The target was a secreted bacterial protein, or possibly one domain of it.

Target sequence: MKQFFLIVSFIVVAQFASAQKLFSVKYQNQADVKVFVVDYANQADLKVFKVDYSNQAKGNKGLWFFTEYSNQADTSIFFVSYSNQADLKIFFVDYQNQSGWLNNSKKQLLY

Starting nanobody, numbered sequentially along its chain: EVQLLESGGGLVQPGGSLRLSCAASGRTIDLKAMGWFRQAPGKGREFVATIKRILGRTYYGDSVKGRFTISRDNSKNTAYLQMNSLRAEDTAVYYCAAARRPVVDYDDPSSYDYWGQGTQVTVSS

Backbone model:
Amino acid sequence: MKQFFLIVSFIVVAQFASAQKLFSVKYQNQADVKVFVVDYANQADLKVFKVDYSNQAKGNKGLWFFTEYSNQADTSIFFVSYSNQADLKIFFVDYQNQSGWLNNSKKQLLY
Amino acid sequence: EVQLLESGGGLVQPGGSLRLSCAASGRTIDLKAMGWFRQAPGKGREFVATIKRILGRTYYGDSVKGRFTISRDNSKNTAYLQMNSLRAEDTAVYYCAAARRPVVDYDDPSSYDYWGQGTQVTVSS
């Protein structure tokens, strides 16, 4: 009984956690989410590690894969020049284990 | 599978108002946008308005900007089009549309995966 419920819960979580394939758009008004890249990690809402393959972009934990076409993506983004224009502030990290949310209230932007 | 059902169309005098509704049913959790297009007799589909689920951003065709307002009630999976200051040129069949992937070209019908059957709006003087 308890093991069966845990399996069902895991399936539901996986369905909601797969929005980490991103398409970068040409124009700000085309984007689902406007993103600003901050200078220091502690200013970010999300620390992002760029992965090389789409199957690595699992969970909602900052493992981003940039798609070639919008129909391959979960979310479209536009990189803005000023932080006050952004919906989401990010910092790129060099190692996968450094990625993650600093501001959990914004996770809904990438579901 | 997603199904879209429009309602609220009808006959109205110039200067009047109507509110269209589009109820989405089925697998609606991954809908990224809902919108409206219209088609007058002998014309192609014209973009009217779109609302995105993320942050609720709205987009309008030039001919309706300032007169029409799109909104969405996520708890009911329903989009609304409030149409004010109606004119004869607004007469058309209004189609609800929805997309499950990011909509980049929001004014292009090919950006949308699901379509309703349409509701007639007639503005007669």

All structures and effects on binding described here came from computer prediction rather than from measurement.

## Trial 1: I29V

With the starting nanobody as the baseline, I29V shortened Ile29, a CDR1 residue that had no steady contact with the target. Predicted affinity was essentially unchanged. Valine made no steady contact either, so the missing methyl group probably mattered little. The baseline was kept.

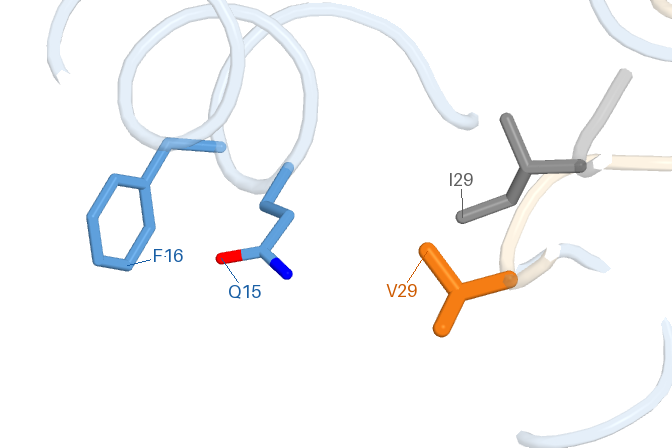
I29V near target Gln15 and Phe16, with the old side chain in gray, the new one in orange and target residues in blue. In every panel, a dashed line is a polar contact in that particular model; the discussion ignores those that don't recur across predictions.

## Trial 2: K32R+P102K

The binder's Lys32, in CDR1, hydrogen-bonded to the backbone of target Asp74, while its Pro102, in CDR3, rested against target Ala73, Asp74 and Thr75. Together, K32R+P102K was predicted to diminish binding sharply. No reliable complex emerged. Both substitutions brought larger side chains to the same stretch of target and may have crowded it, but their effects could not be separated.

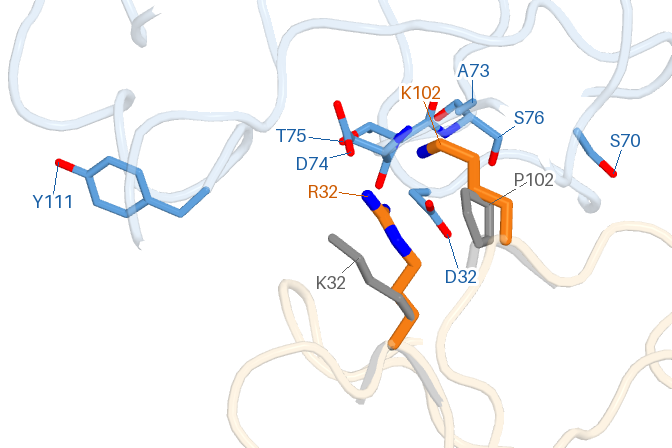
K32R+P102K overlaid on the baseline pose, near target Ala73, Asp74, Thr75 and Ser76.

## Trial 3: R53M

R53M replaced a CDR2 arginine that hydrogen-bonded to the backbone of Tyr111, the target's last residue. Predicted affinity was far lower, and the nanobody could not be placed with confidence. Methionine is long and flexible but has no charge or side-chain hydrogen-bond donor, which suggested that the polar tip of arginine was important here.

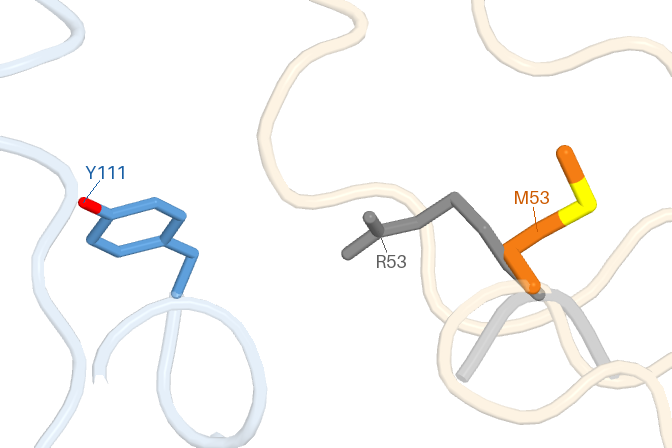
R53M beside target Tyr111.

## Trial 4: K32R+D105R

This trial changed binder Lys32, the partner of the target's Asp74 backbone, along with Asp105 in CDR3, which only grazed target Gln30. The pair was predicted to diminish binding, and the binding mode became uncertain. Arginine may have fitted position 32 poorly, as both variants carrying it lost ground, but the charge reversal at 105 could also have been responsible.

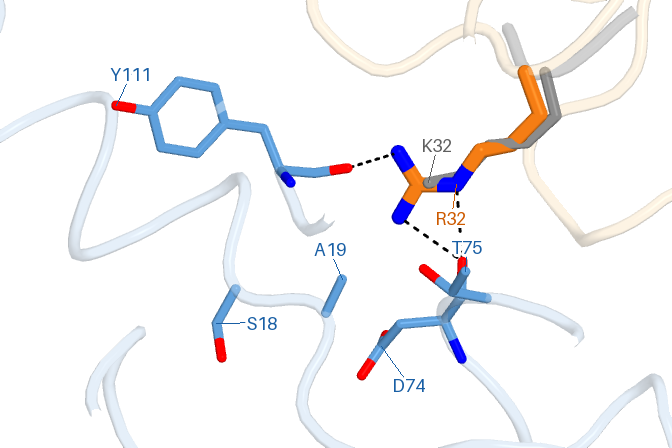
K32R with target Asp74, Thr75 and Tyr111.

## Trial 5: K52V

In CDR2, Lys52 formed a salt bridge with target Asp32 and a hydrogen bond to the backbone of target Gln30. With K52V, predicted affinity was much lower, and no dependable pose was found. A short, nonpolar valine could supply neither interaction and would probably have left the target's carboxylate without its partner.

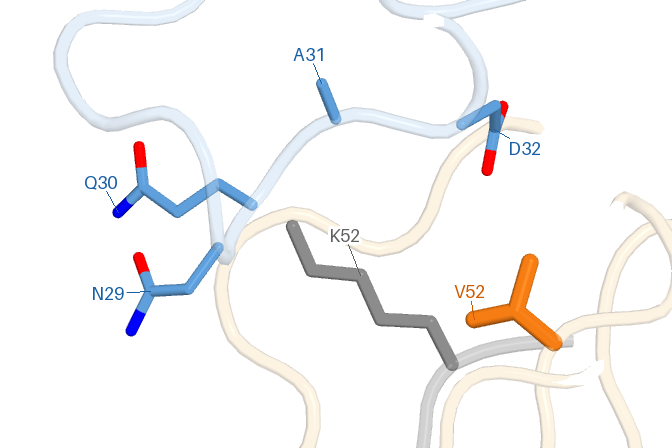
K52V facing target Asn29, Gln30, Ala31 and Asp32.

## Trial 6: K52H+R101M

Here the binder gave up Lys52, with its bonds to target Gln30 and Asp32, and CDR3 Arg101, which brushed target Asn71 and Ala73. The combination was predicted to diminish binding greatly and yielded no trustworthy complex. Histidine, shorter than lysine and mostly neutral, was a plausible cause, although R101M was not tested separately.

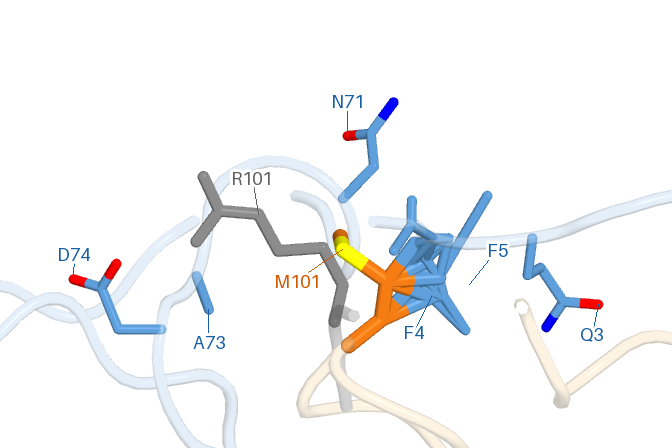
R101M near target Asn71, Ala73 and Asp74.

## Trial 7: I29V+V104E

I29V, at a binder position without steady contacts, was paired with V104E in CDR3, where valine packed against target Phe23, Val25 and Gln30. Predicted affinity was far lower, with no well-defined binding mode. Because I29V alone had been neutral, glutamate was the likely cause. Burying a carboxylate against a largely hydrophobic patch costs it water and offers no opposite charge in return.

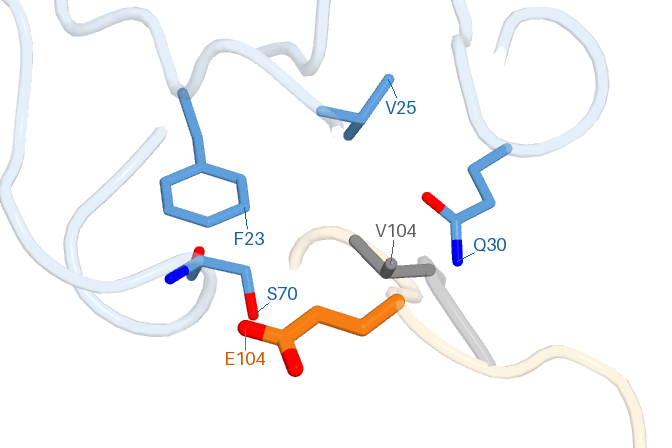
V104E overlaid on the baseline pose, among target Phe23, Val25, Gln30 and Ser70.

## Trial 8: V104I

V104I added one carbon to the binder valine lying against target Phe23, Val25 and Gln30. Predicted affinity stayed about level. Isoleucine kept the contact with Gln30 and touched target Ser70 in place of Phe23 and Val25, apparently an even trade for a similarly nonpolar side chain. Valine remained in the baseline.

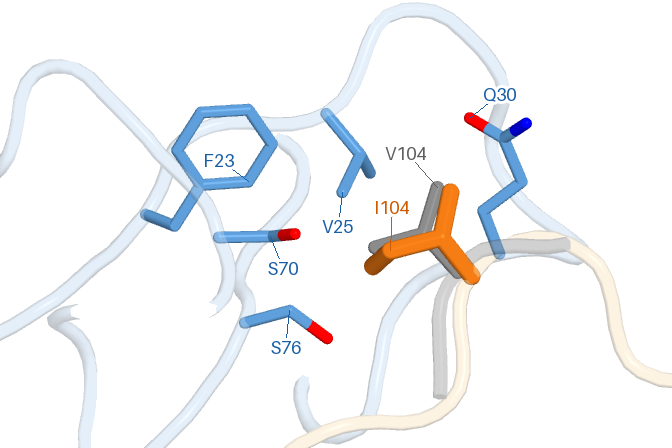
V104I among target Phe23, Val25, Gln30, Ser70 and Ser76.

## Trial 9: I29T+K52L

These substitutions replaced binder Ile29, which lacked a steady partner, and Lys52, which bonded to target Gln30 and Asp32. A large loss of binding was predicted, and the nanobody found no convincing placement. Leucine reaches farther than valine but is equally uncharged, so the missing salt bridge and hydrogen bond were again a likely explanation. A contribution from I29T could not be excluded.

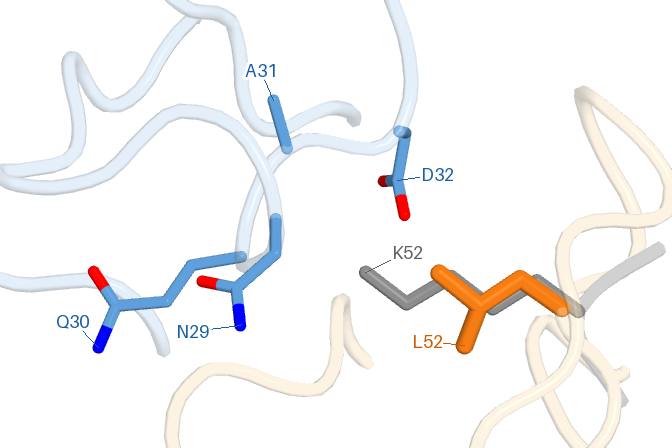
K52L overlaid on the baseline pose, facing target Asn29 through Asp32.

## Trial 10: R57Y

R57Y replaced a CDR2 arginine that hydrogen-bonded to the target's Asp32 backbone and formed a salt bridge with its Asp87, while sitting near its positively charged Lys34. The substitution left predicted affinity much the same. Tyrosine hydrogen-bonded to Asp87, and binder Arg101 now lay near another like charge, target Lys21. Relief from repulsion by Lys34 may have offset the lost bonds. The baseline retained arginine.

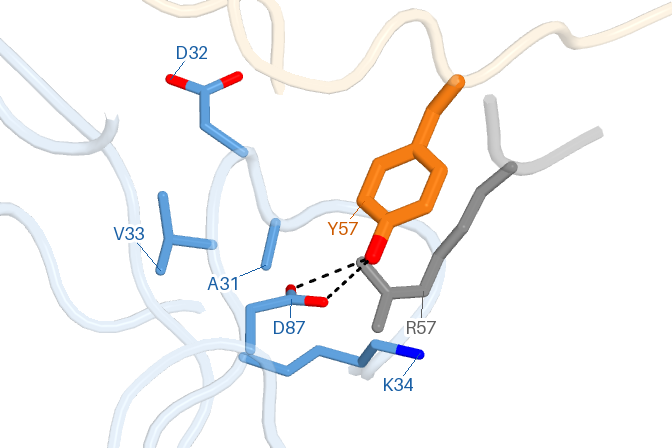
R57Y with target Asp32, Lys34 and Asp87.

## Trial 11: R101F

R101F placed an aromatic ring in CDR3, where Arg101 made only glancing contact with target Asn71 and Ala73. It was predicted to boost binding. Phenylalanine packed against Asn71, and neighbouring Pro102 gained a contact with target Ser76. The rigid ring probably settled against this target loop better than the flexible, charged arginine had. R101F entered the baseline.

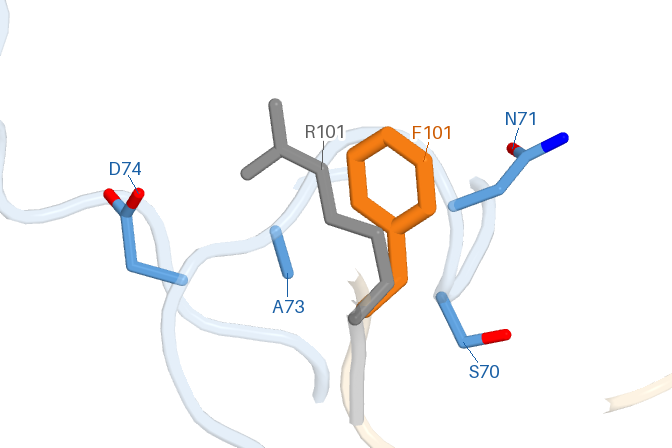
R101F beside target Ser70, Asn71, Ala73 and Asp74.

## Trial 12: K52R

K52R exchanged one basic residue for another at the binder position that bonded to target Asp32 and the Gln30 backbone. Predicted affinity was higher. Arginine kept the salt bridge, hydrogen-bonded to the backbones of target Asn29, Gln30 and Ala31, and packed against Ala31. Binder Tyr106 also came to rest on Asn29. The broad guanidinium group, with several hydrogen-bond donors, seemed well matched to this run of backbone carbonyls. K52R was carried forward alongside R101F.

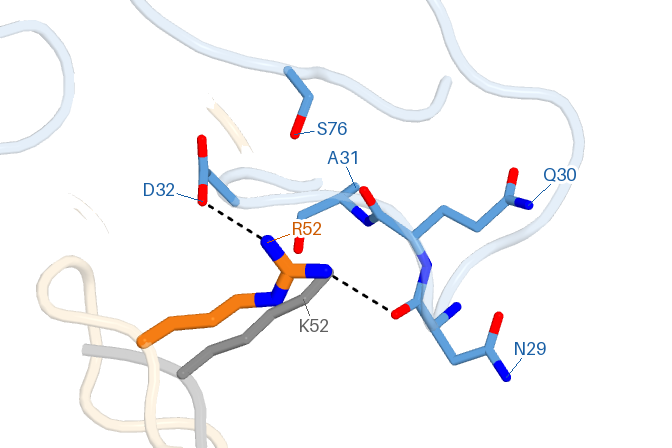
K52R facing target Asn29, Gln30, Ala31 and Asp32.

## Trial 13: P102S

P102S altered the CDR3 proline that now lay along target Ala73, Asp74, Thr75 and Ser76. It was predicted to diminish binding severely.

Serine nevertheless hydrogen-bonded to target Asp32 and Ser76, made a backbone-to-backbone bond with Ala73, and packed on Thr75 and Ser76. Binder Phe101 and Val104 picked up contacts with target Gln72 and Ser70, respectively, but binder Lys32 traded its hydrogen bond to target Asp74 for simple packing. These contacts did not readily explain so large a loss. Proline may have held CDR3 in a shape that new polar bonds could not make up for.

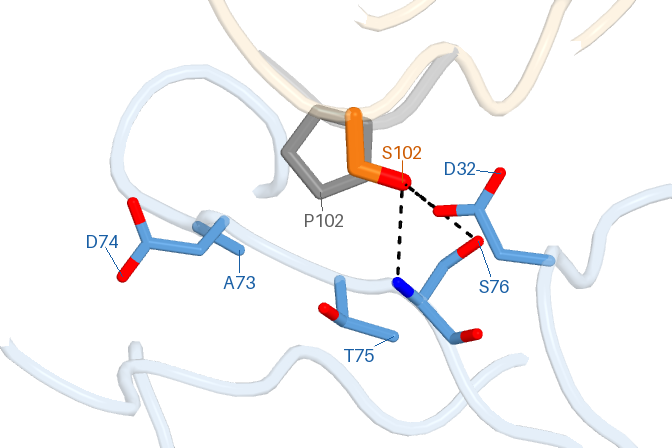
P102S, with the old binder overlaid on the new pose, near target Asp32 and Ala73 through Ser76.

## Trial 14: I54V+G56L

Both substitutions fell in CDR2, where Ile54 packed against target Asp32 and Leu109, and Gly56 had no steady contact. The pair was predicted to boost binding. Val54 touched only Asp32, and Leu56 formed no lasting contact, so the contacts did not account for the gain. A change in loop shape or flexibility was possible, but neither substitution could be credited alone. Both joined the baseline.

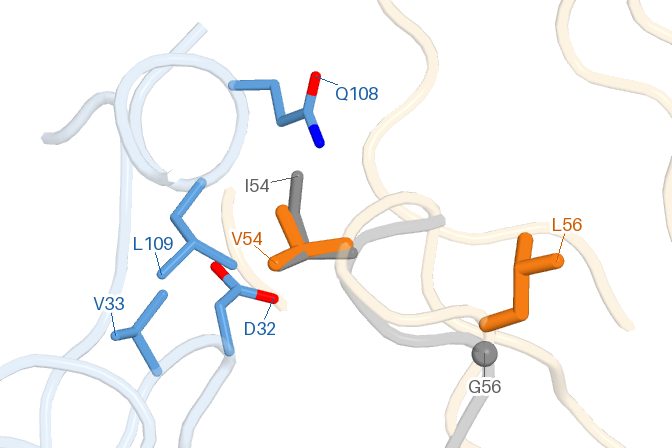
I54V+G56L near target Asp32, Val33, Gln108 and Leu109.

## Trial 15: Y59R

Y59R replaced a CDR2 tyrosine that packed against target Asn29 and hydrogen-bonded to its backbone. Predicted affinity was lower. Arginine still touched Asn29 but lacked the hydrogen bond, suggesting that the rigid tyrosine ring positioned its donor better than a flexible chain could.

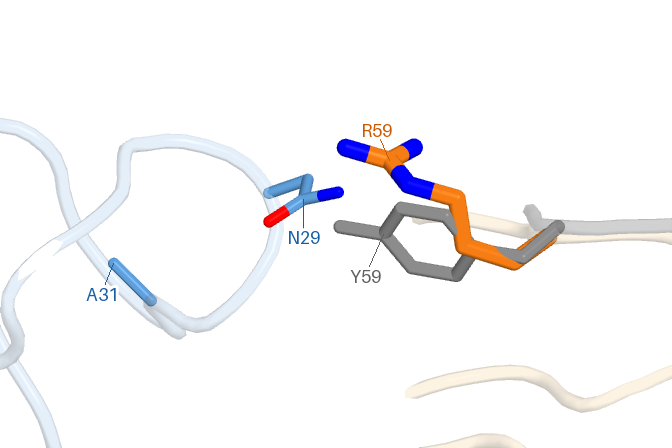
Y59R beside target Asn29 and Ala31.

## Trial 16: R52P

Binder Arg52 held the target backbone from Asn29 to Ala31 and paired with target Asp32. Substituting proline was predicted to diminish binding drastically, and no credible complex was obtained. Proline offered neither charge nor a hydrogen-bond donor, and its ring may also have distorted CDR2.

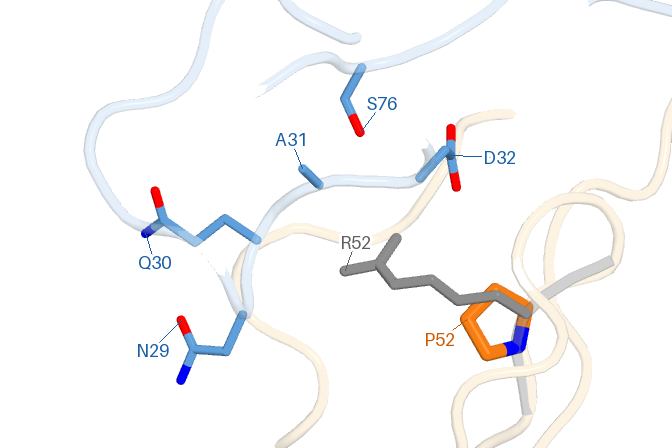
R52P overlaid on the baseline pose, facing target Asn29 through Asp32.

## Trial 17: R52K

R52K restored the binder's original lysine in place of the arginine that engaged target Asn29 through Asp32. Predicted affinity was lower than the baseline's. Lysine preserved the Asp32 salt bridge and the Gln30 backbone bond, but the links to Asn29 and Ala31 disappeared, as did binder Tyr106's contact with Asn29. Charge thus seemed to supply only part of arginine's benefit.

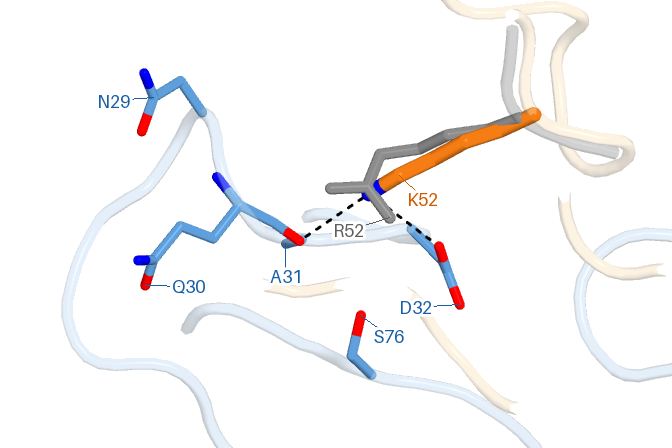
R52K with target Asn29, Gln30, Ala31 and Asp32.

## Trial 18: R52Y

R52Y put tyrosine where the binder's arginine had bonded to target Asp32 and the backbone just before it. Predicted affinity was much lower, and the pose was unreliable. One hydroxyl on a bulky, neutral ring was probably a poor replacement for a charged group with several donors.

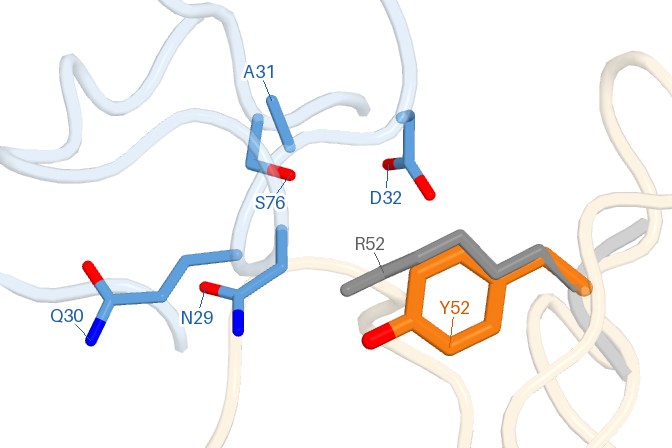
R52Y overlaid on the baseline pose, near target Asn29 through Asp32.

## Trial 19: R52I

R52I introduced a branched hydrocarbon in place of binder Arg52, the partner of target Asn29 through Asp32. This was predicted to diminish binding greatly. Isoleucine made only marginal contact with Asp32, the salt bridge and backbone bonds were gone, and binder Tyr106 no longer packed on Asn29. Like valine, it apparently lacked both the reach and the polarity for this site.

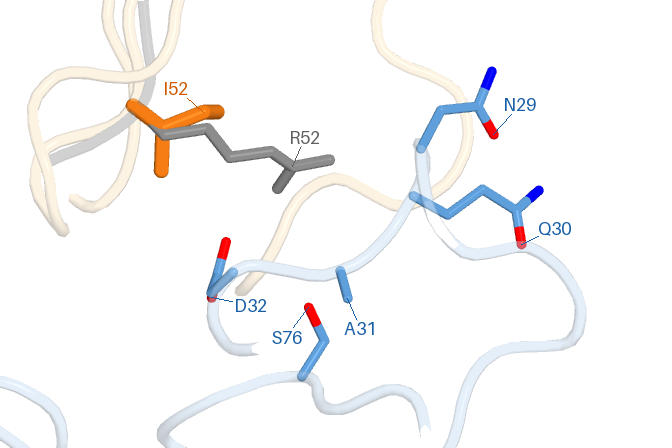
R52I opposite target Asn29, Gln30, Ala31 and Asp32.

## The resulting design

The best design was the baseline established in trial 14, carrying K52R+I54V+G56L+R101F. Its predicted affinity was far higher than that of the starting nanobody, and its interface was modelled with confidence.

Final sequence: EVQLLESGGGLVQPGGSLRLSCAASGRTIDLKAMGWFRQAPGKGREFVATIRRVLLRTYYGDSVKGRFTISRDNSKNTAYLQMNSLRAEDTAVYYCAAARFPVVDYDDPSSYDYWGQGTQVTVSS

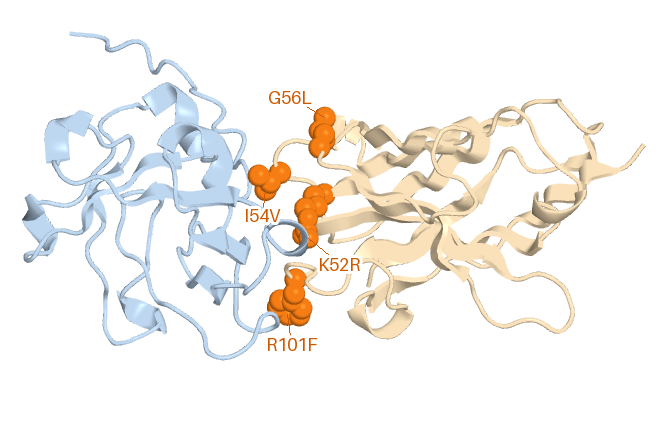
The whole final complex, with the target in pale blue, the binder in pale orange and side chains that differ from the start as orange spheres.

## What the predictions favored

The clearest preference was for a long, positively charged side chain at binder position 52, facing target Asp32 and the backbone of Asn29 through Ala31. Arginine did best and lysine came second, while every variant with another residue there had far lower predicted affinity. The predictions also favored Arg53 at the target's Tyr111 backbone and Tyr59 at its Asn29. Position 57 accepted arginine or tyrosine as a partner for target Asp87. Lys32 bonded to the target's Asp74 backbone, though it was never changed alone.

In CDR3, the predictions favored nonpolar packing: phenylalanine at 101 against target Asn71, proline at 102 along target Ala73 through Ser76, and valine or isoleucine at 104 in the patch around target Phe23 and Gln30. In CDR2, Val54 and Leu56 were favored as a pair, flanking the untested Leu55, which packed on target Asp87 and Leu109.

The changes to avoid, by these predictions, were removing the positive charge at 52, replacing Arg53 with a nonpolar residue, giving up Tyr59's hydrogen bond, placing an acid at 104, and exchanging Pro102 for a polar residue, even one that added hydrogen bonds.